# A nanobody against a DUF2007 domain: side chains at the interface

The chemical problem at this site is to cover exposed hydrocarbon without stranding the polar groups around it. The target, a DUF2007 domain-containing protein from Bacteroidota, presents methionine, leucine and isoleucine side chains on a helical surface, bordered by carboxylates, a short stretch of strand and the C-terminal tail. Any polar group that a binder shields from water needs a new partner.

Target sequence: MESDWQVVYSTDKEYIAEMIKALLEDNEMDAFIMNKKDSFYVTIGDIEIYVKRDDLLKAKLLINNSGFE

Starting nanobody (VHH): EVQLVESGGGLVQPGGSLRLSCAASGFTIGNYIMSWVRQAPGKGLEWVSYILPRSDRANYADSVKGRFTISRDNSKNTLYLQMNSLRAEDTASYYCARVSLVLEIFDVWGQGTLVTVSS

The predicted pose of the binder on its target:
């Protein structure tokens, strides 16, 4: 299996996760969200965005450079 | 310096339409995720819409989907919100905001423009 999914970003804010997924997809990267906050005792948890291993560096750079001119 | 200035708010009847503008200076809006956020009197902030950098891809809160359209004009460095089929619950101060994904905040805000939907 050559396609591994890696976490590129983790947040407790659903709208941030959704924006990141949309940004990655608009730049032709496959991405999905996994919400790990489904615990009775935790109302705030990690929402993780995954990309393919080959896209990990590109995705991190895109997220970190968002808003640089 | 970085600045956002909203305009276009006012009094409108239910079912009416209104277009808000947000003029940006000190940065290029096409390079940022830009957002509209609103605050009804006495309530907290509610996210309304965002638009992706260098793109027409946008998303909306369920409460406004199908009625509101976000857009930008890069030649005027201006963000827009077209609001159709307005309802009383849309009454709020509307703010234009710049998103910082790294800080997970809206890092630049306008002063807001008031929209009142009342018969």

Numbering runs sequentially along each chain and follows no antibody scheme. All structures and binding outcomes here come from prediction, not measurement.

In the starting model, the nanobody's CDR1 touches the target's M19 and tail, CDR2 lies along the helix from target M19 to D26, and CDR3 reaches between target Y9 and S66. Each candidate carries one or more replacements in the nanobody and is compared with its parent, the best design up to that point.

## 1. I33L and V99H

Relative to the starting design, I33L with V99H makes the nanobody a better predicted binder. In CDR1, I33 packs only against target M19. L33 keeps that contact, adds packing on target S66 and forms a main-chain hydrogen bond with it. In CDR3, H99 rests on target M19 as valine does.

The hold on the tail also changes. Nanobody T28 and Y32 lose their hydrogen bonds there, while N31 pairs with the backbone of target F68 and P53 packs on that residue. Framework W47 picks up target Y15. Moving the branch point away from the backbone at position 33 may let the tail settle closer, but the replacements arrive together and neither can take the credit alone. This candidate becomes the parent.

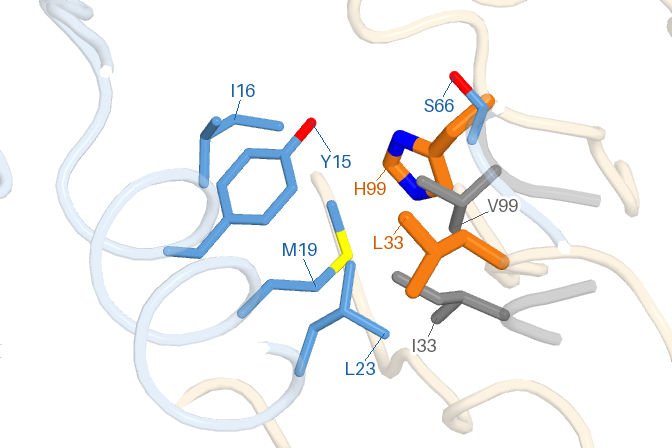
I33L and V99H near target Y15, I16, M19, L23 and S66, with old side chains gray, new ones orange and target residues blue. The close-ups each come from a single predicted structure, whose polar contacts are dashed; the text follows the consensus of the predictions, so the two can differ.

## 2. F106M

With F106M, predicted binding worsens. F106 in CDR3 only grazes target Y15, and methionine makes no lasting contact. Nanobody W47 loses target Y15, and L101 trades target Y9 and I63 for M19. New hydrogen bonds from nanobody E104 to target Y9 and T11 do not make up the difference. The ring may brace the neighboring side chains in a way that flexible methionine cannot, and F106 stays.

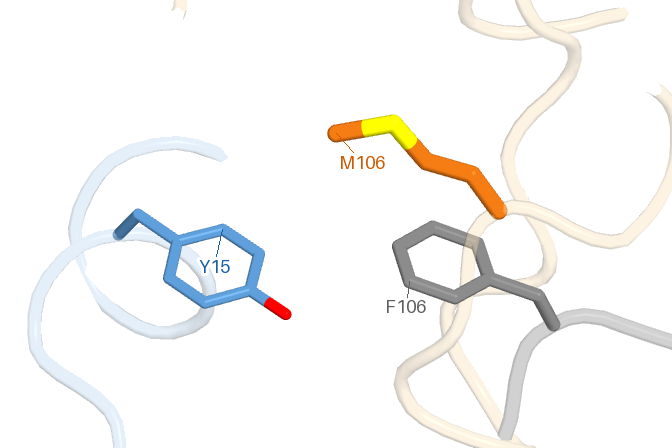
F106M beside target Y15.

## 3. L52P and S100K

Once L52P and S100K are in the sequence, expected affinity is far lower, and no reliable complex emerges. In the parent, L52 of CDR2 lies across target A22, L23 and D26, while S100 of CDR3 brushes target S66. Proline would shorten that hydrophobic reach and constrain the backbone, and lysine would bring a long, charged chain near the tail. Either could be responsible, and both are dropped.

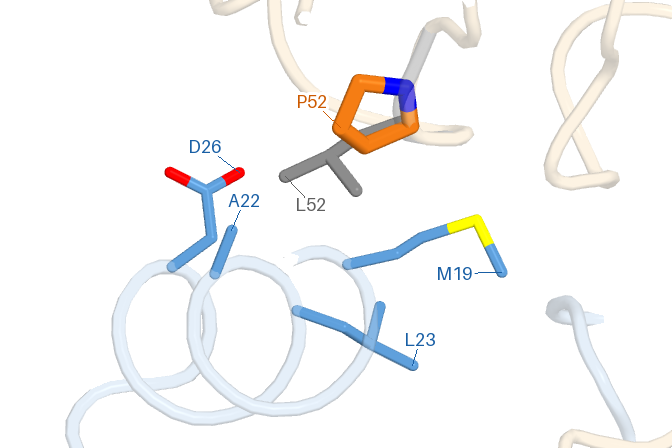
L52P laid onto the parent's pose, with target M19, A22, L23 and D26.

## 4. V102A

The V102A form is predicted to grip the target more tightly. Alanine at this CDR3 position packs on target N64 just as valine does, and the neighboring L101 gains contact with target I16. Valine's extra methyl groups seem unnecessary against a polar amide, and removing them may let the loop seat more comfortably. This candidate is the new parent.

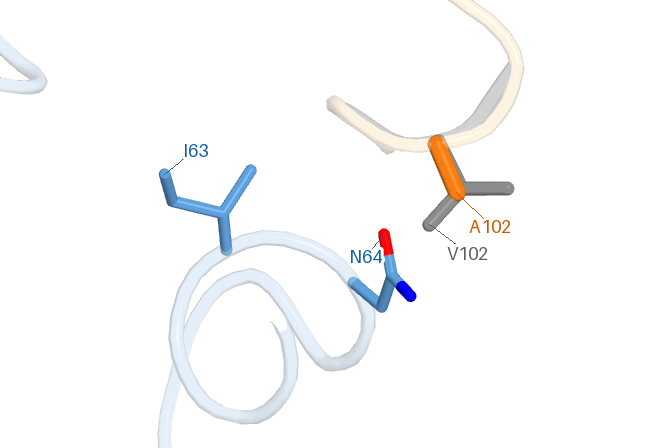
V102A next to target I63 and N64.

## 5. S55Y

If S55Y is made, predicted binding is far poorer. S55 in CDR2 hydrogen-bonds to target D26, whereas the tyrosine candidate has no convincing docked arrangement. Tyrosine also has a hydroxyl, but holds it beyond a bulky ring, probably too far out to serve the same carboxylate. Serine is retained.

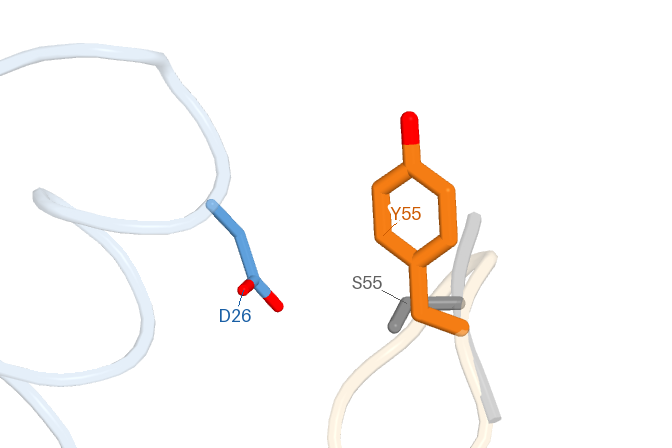
S55Y beside target D26.

## 6. L101V

Relative to the parent, L101V makes the nanobody a much poorer binder in the prediction. L101 sits among target Y9, I16, I20 and I63, with backbone-mediated hydrogen bonds to Y9 and S66. Valine loses all of these and touches target F68 instead. Nanobody L33 also lets go of target S66, and P53 of F68, although Y32 gains packing on the tail and Y50 a hydrogen bond to the target's M19 backbone.

Valine is hydrophobic too, so the likely problem is shape: it is shorter and branches too early to reach into this pocket. The parent keeps leucine.

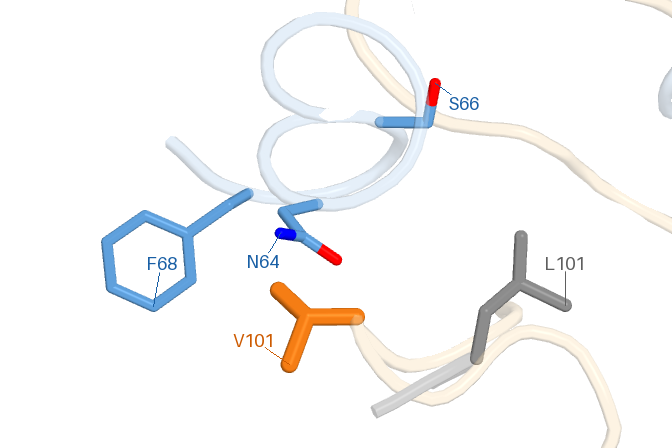
L101V with the parent laid onto the new pose, showing target N64, S66 and F68.

## 7. L33G

For L33G, computed binding worsens sharply, and the nanobody finds no dependable placement. L33 bridges target M19 and S66. Glycine could in principle keep the main-chain hydrogen bond to target S66, but it removes the packing and loosens the backbone. That suggests the side chain helps hold this part of the interface in register, and L33 remains.

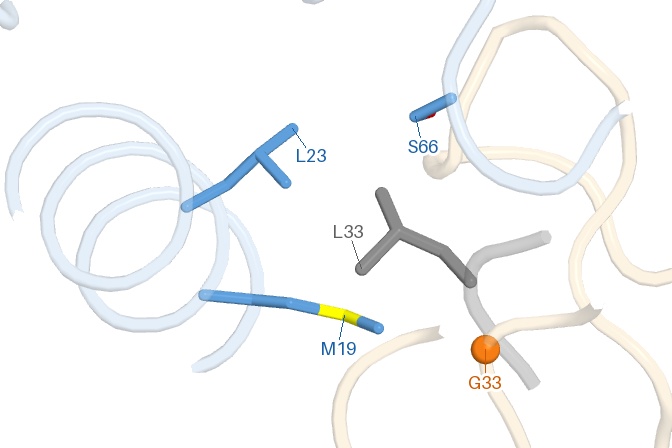
L33G with target M19, L23 and S66.

## 8. N31S, P53D and R54Y

With N31S, P53D and R54Y in place, predicted affinity is far lower, with no trustworthy pose. All three parent residues pack on target F68. N31 in CDR1 also hydrogen-bonds to the target's F68 backbone and to E69, while P53 in CDR2 covers target L23 and G67. Putting a carboxylate on that nonpolar patch looks costly, but the changes cannot be separated. None is kept.

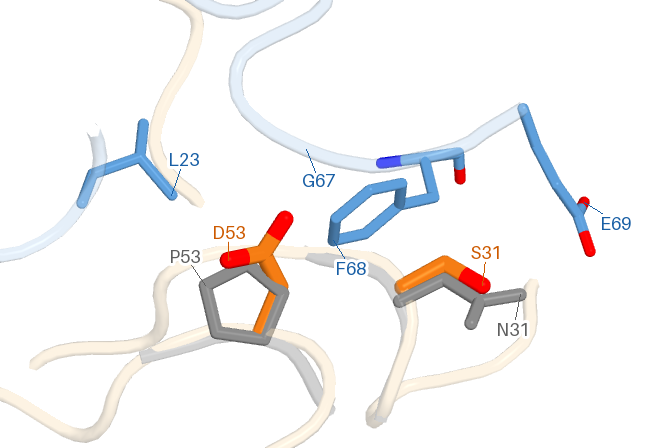
P53D and N31S laid onto the parent's pose, with target L23, G67, F68 and E69.

## 9. Y50N and L101Q

The form carrying Y50N and L101Q is expected to grip the target far less tightly, and its docking is unresolved. Y50 in CDR2 covers target E18 and M19, a span that asparagine is probably too small to match. Glutamine has the length for position 101, but would put a polar amide among the target's isoleucines. Both plausibly sacrifice nonpolar packing, and the parent stands.

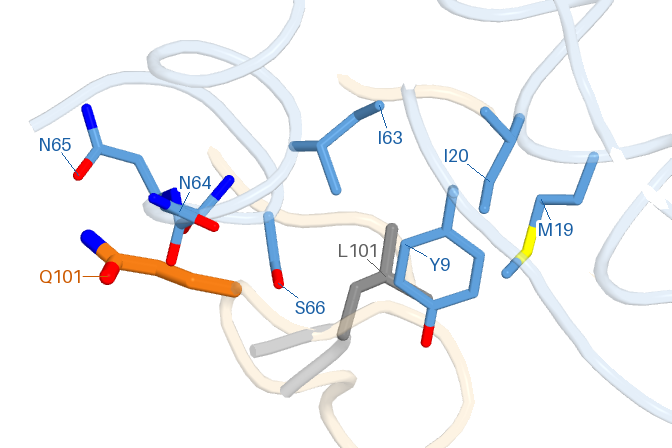
L101Q laid onto the parent's pose, with nearby target residues including Y9, I20, I63 and S66.

## 10. S55P and N59L

If S55P and N59L are made, binding is likely to be far poorer, as the prediction settles on no credible complex. These CDR2 residues serve acids on the target helix: S55 bonds to D26 and N59 to E18. Neither new side chain can donate a hydrogen bond, and proline may also bend the loop. The pair is discarded with the blame unassigned.

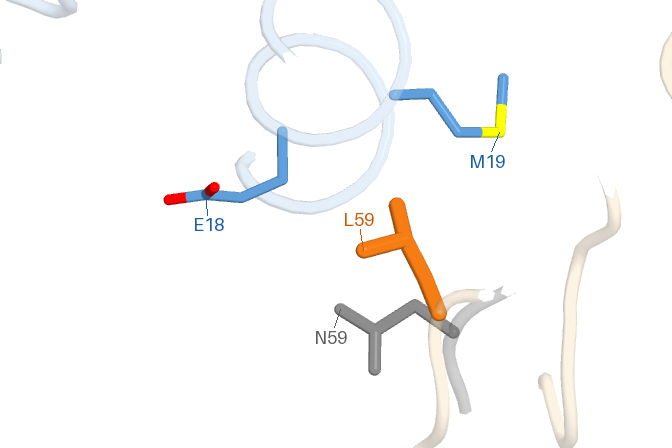
N59L near target E18 and M19.

## 11. Y32L, L52V and S55D

Against the parent, Y32L, L52V and S55D together make a much poorer predicted binder, with no well-defined pose. Y32 in CDR1 only skims the target's tail. Valine would shorten the reach of position 52 over target A22 and L23, and aspartate at 55 would face target D26 with a like charge. Repulsion is an appealing explanation, though it is not tested alone. All three are left behind.

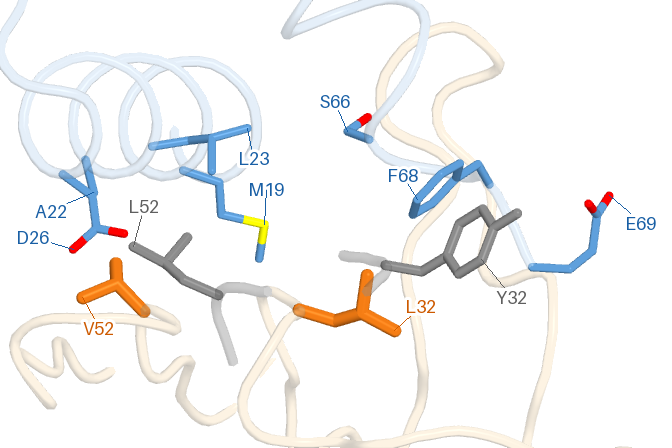
L52V and Y32L with target residues including A22, L23, D26, S66 and F68.

## 12. S55L

Under S55L, modelled binding worsens. Leucine packs against target D26 but cannot replace serine's hydrogen bond. Nanobody L52 loses target D26, P53 loses target G67, and L101 loses target I16. Taken with the tyrosine, proline and aspartate candidates, this suggests that position 55 suits a small, uncharged hydrogen-bond donor. Serine stays.

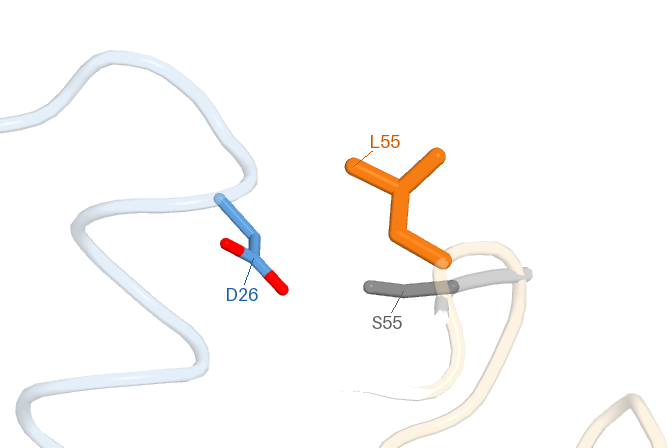
S55L against target D26.

## 13. Y50S, P53K and E104K

Once Y50S, P53K and E104K are introduced, computed affinity is far lower, and the nanobody docks differently. S50 keeps target M19 but loses E18. K53 keeps target G67 but loses L23 and F68. In CDR3, E104 lightly touches target Y9 and S10, while K104 makes only glancing contact with target Y9, I16, F68 and E69.

Lost packing in CDR2 is a plausible cause, although the altered pose obscures individual effects. The parent is unchanged.

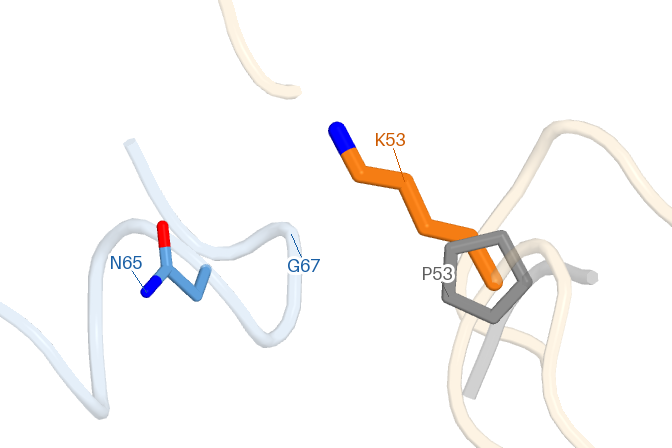
P53K with the parent laid onto the new pose, showing target N65 and G67.

## 14. N59I and E104K

The N59I and E104K form is predicted to hold the target far less tightly, and cannot be placed with confidence. Isoleucine removes the amide that bonds to target E18. Lysine reverses the charge at 104, which might suit target D12 but could repel K13, the starting model's salt-bridge partner for E104. Neither replacement is tested alone, so the cause stays open and both are dropped.

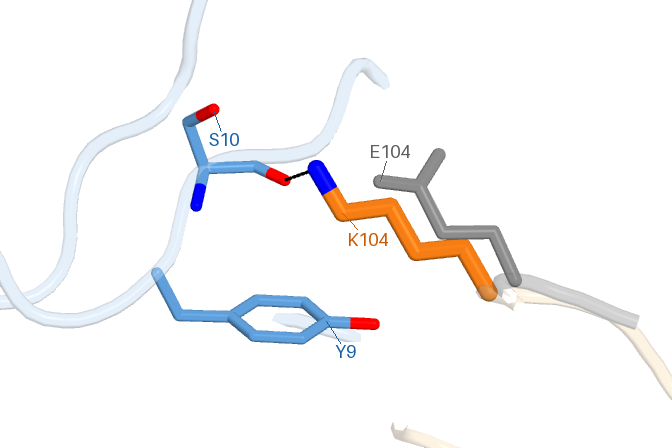
E104K near target Y9 and S10.

## 15. I29V, A58S and L103Q

If I29V, A58S and L103Q are made, predicted binding is better. These positions lie in CDR1, CDR2 and CDR3 respectively, and none makes lasting contact with the target before or after. Nanobody E104 gains a hydrogen bond to target T11 and packing on I16, while also approaching the like-charged D12. Nanobody L101 gives up target I16.

The effect is presumably indirect, perhaps through loop shape, and the contacts do not show which replacement matters. All three pass into the new parent.

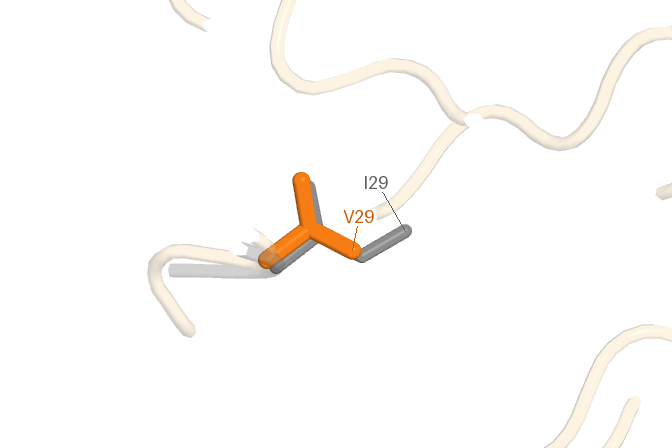
I29V, with no target residue close enough to be drawn.

## 16. H99V, S100N and A102I

Relative to the parent, H99V, S100N and A102I make the nanobody a far poorer predicted binder. V99 still packs on target M19, N100 loses serine's faint contact with target S66, and I102 touches target I63 as well as N64. In CDR1, N31 and L33 lose their main-chain hydrogen bonds to target F68 and S66, despite new packing of N31 and Y32 on the tail.

More bulk at 102 may displace the tail, which would fit the earlier benefit of alanine, but the other CDR3 changes could contribute. The candidate is set aside.

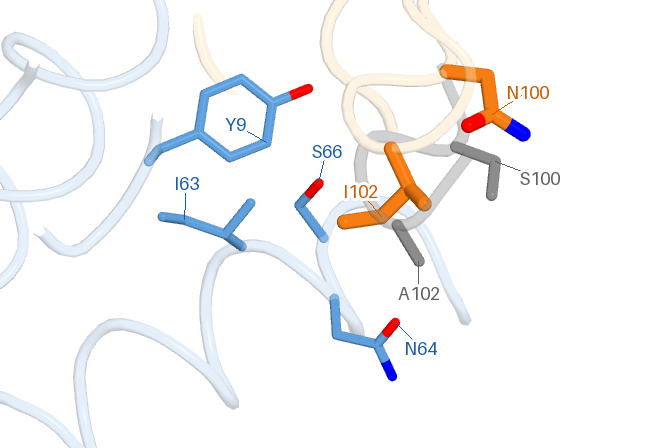
A102I and S100N with target Y9, I63, N64 and S66.

## 17. I105A

With I105A, predicted binding holds about level. Neither side chain at this CDR3 position makes persistent contact with the target. Nanobody N31 gains a hydrogen bond and packing with target E69, P53 loses target G67, and E104 loses its bond to target T11 while moving away from D12. These shifts appear to balance, and the parent keeps isoleucine.

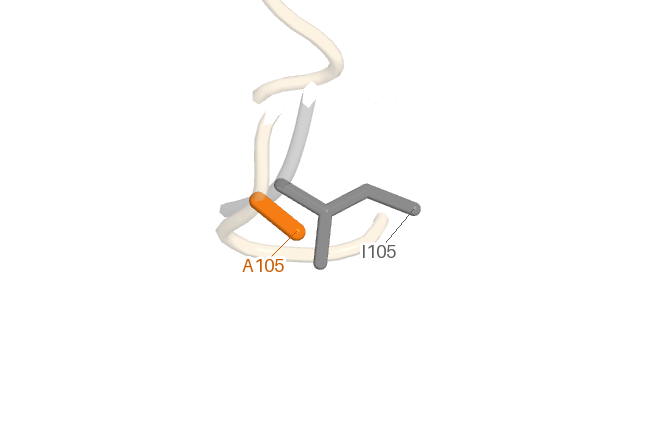
I105A, with no target residue near enough to be drawn.

## The resulting design

The best design is candidate 15, which carries I29V, I33L, A58S, V99H, V102A and L103Q. It is predicted to bind far better than the starting nanobody, with moderate confidence in the modelled interface.

Final sequence: EVQLVESGGGLVQPGGSLRLSCAASGFTVGNYLMSWVRQAPGKGLEWVSYILPRSDRSNYADSVKGRFTISRDNSKNTLYLQMNSLRAEDTASYYCARHSLAQEIFDVWGQGTLVTVSS

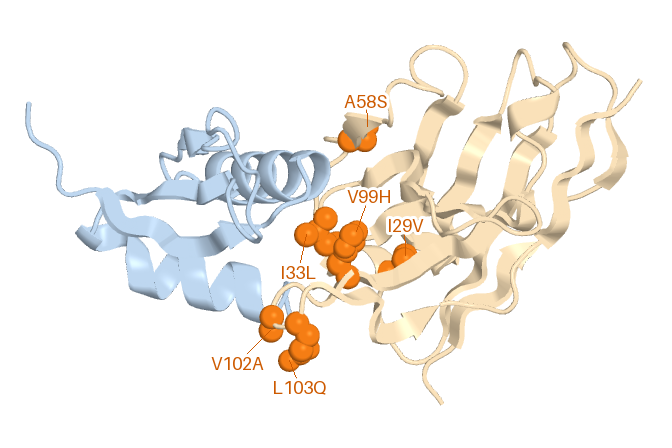
The whole final complex, with the target pale blue, the nanobody pale orange and side chains that differ from the start as orange spheres.

## What this target wants

The predictions favor a nonpolar center built from well-fitted side chains. Leucine at nanobody position 101 reaches target Y9, I20 and I63, while leucine at 33 links target M19 to S66. Single replacements support both, along with a small alanine at 102 against target N64 and an aromatic ring at 106. Nanobody Y50, L52, P53 and H99 cover the helix from target M19 to L23, although their individual contributions are not isolated.

Around that center, the models favor matched polar partners. Serine at nanobody position 55, facing target D26, has the clearest support. Nanobody N59 and Y50 bond to target E18, R57 pairs with target E25, and E104 engages target Y9, T11 and K13. The backbones of nanobody N31 and L33 hold the target's tail.

The predictions argue against shortening the side chains at 33 and 101, adding bulk at 55 or 102, and exchanging the ring at 106 for methionine. More tentatively, they disfavor charge at 53, lysine at 104 and aliphatic side chains at 59. Positions away from the target leave more room for change: 105 tolerates alanine, and the joint replacements at 29, 58 and 103 improve predicted binding without touching the target.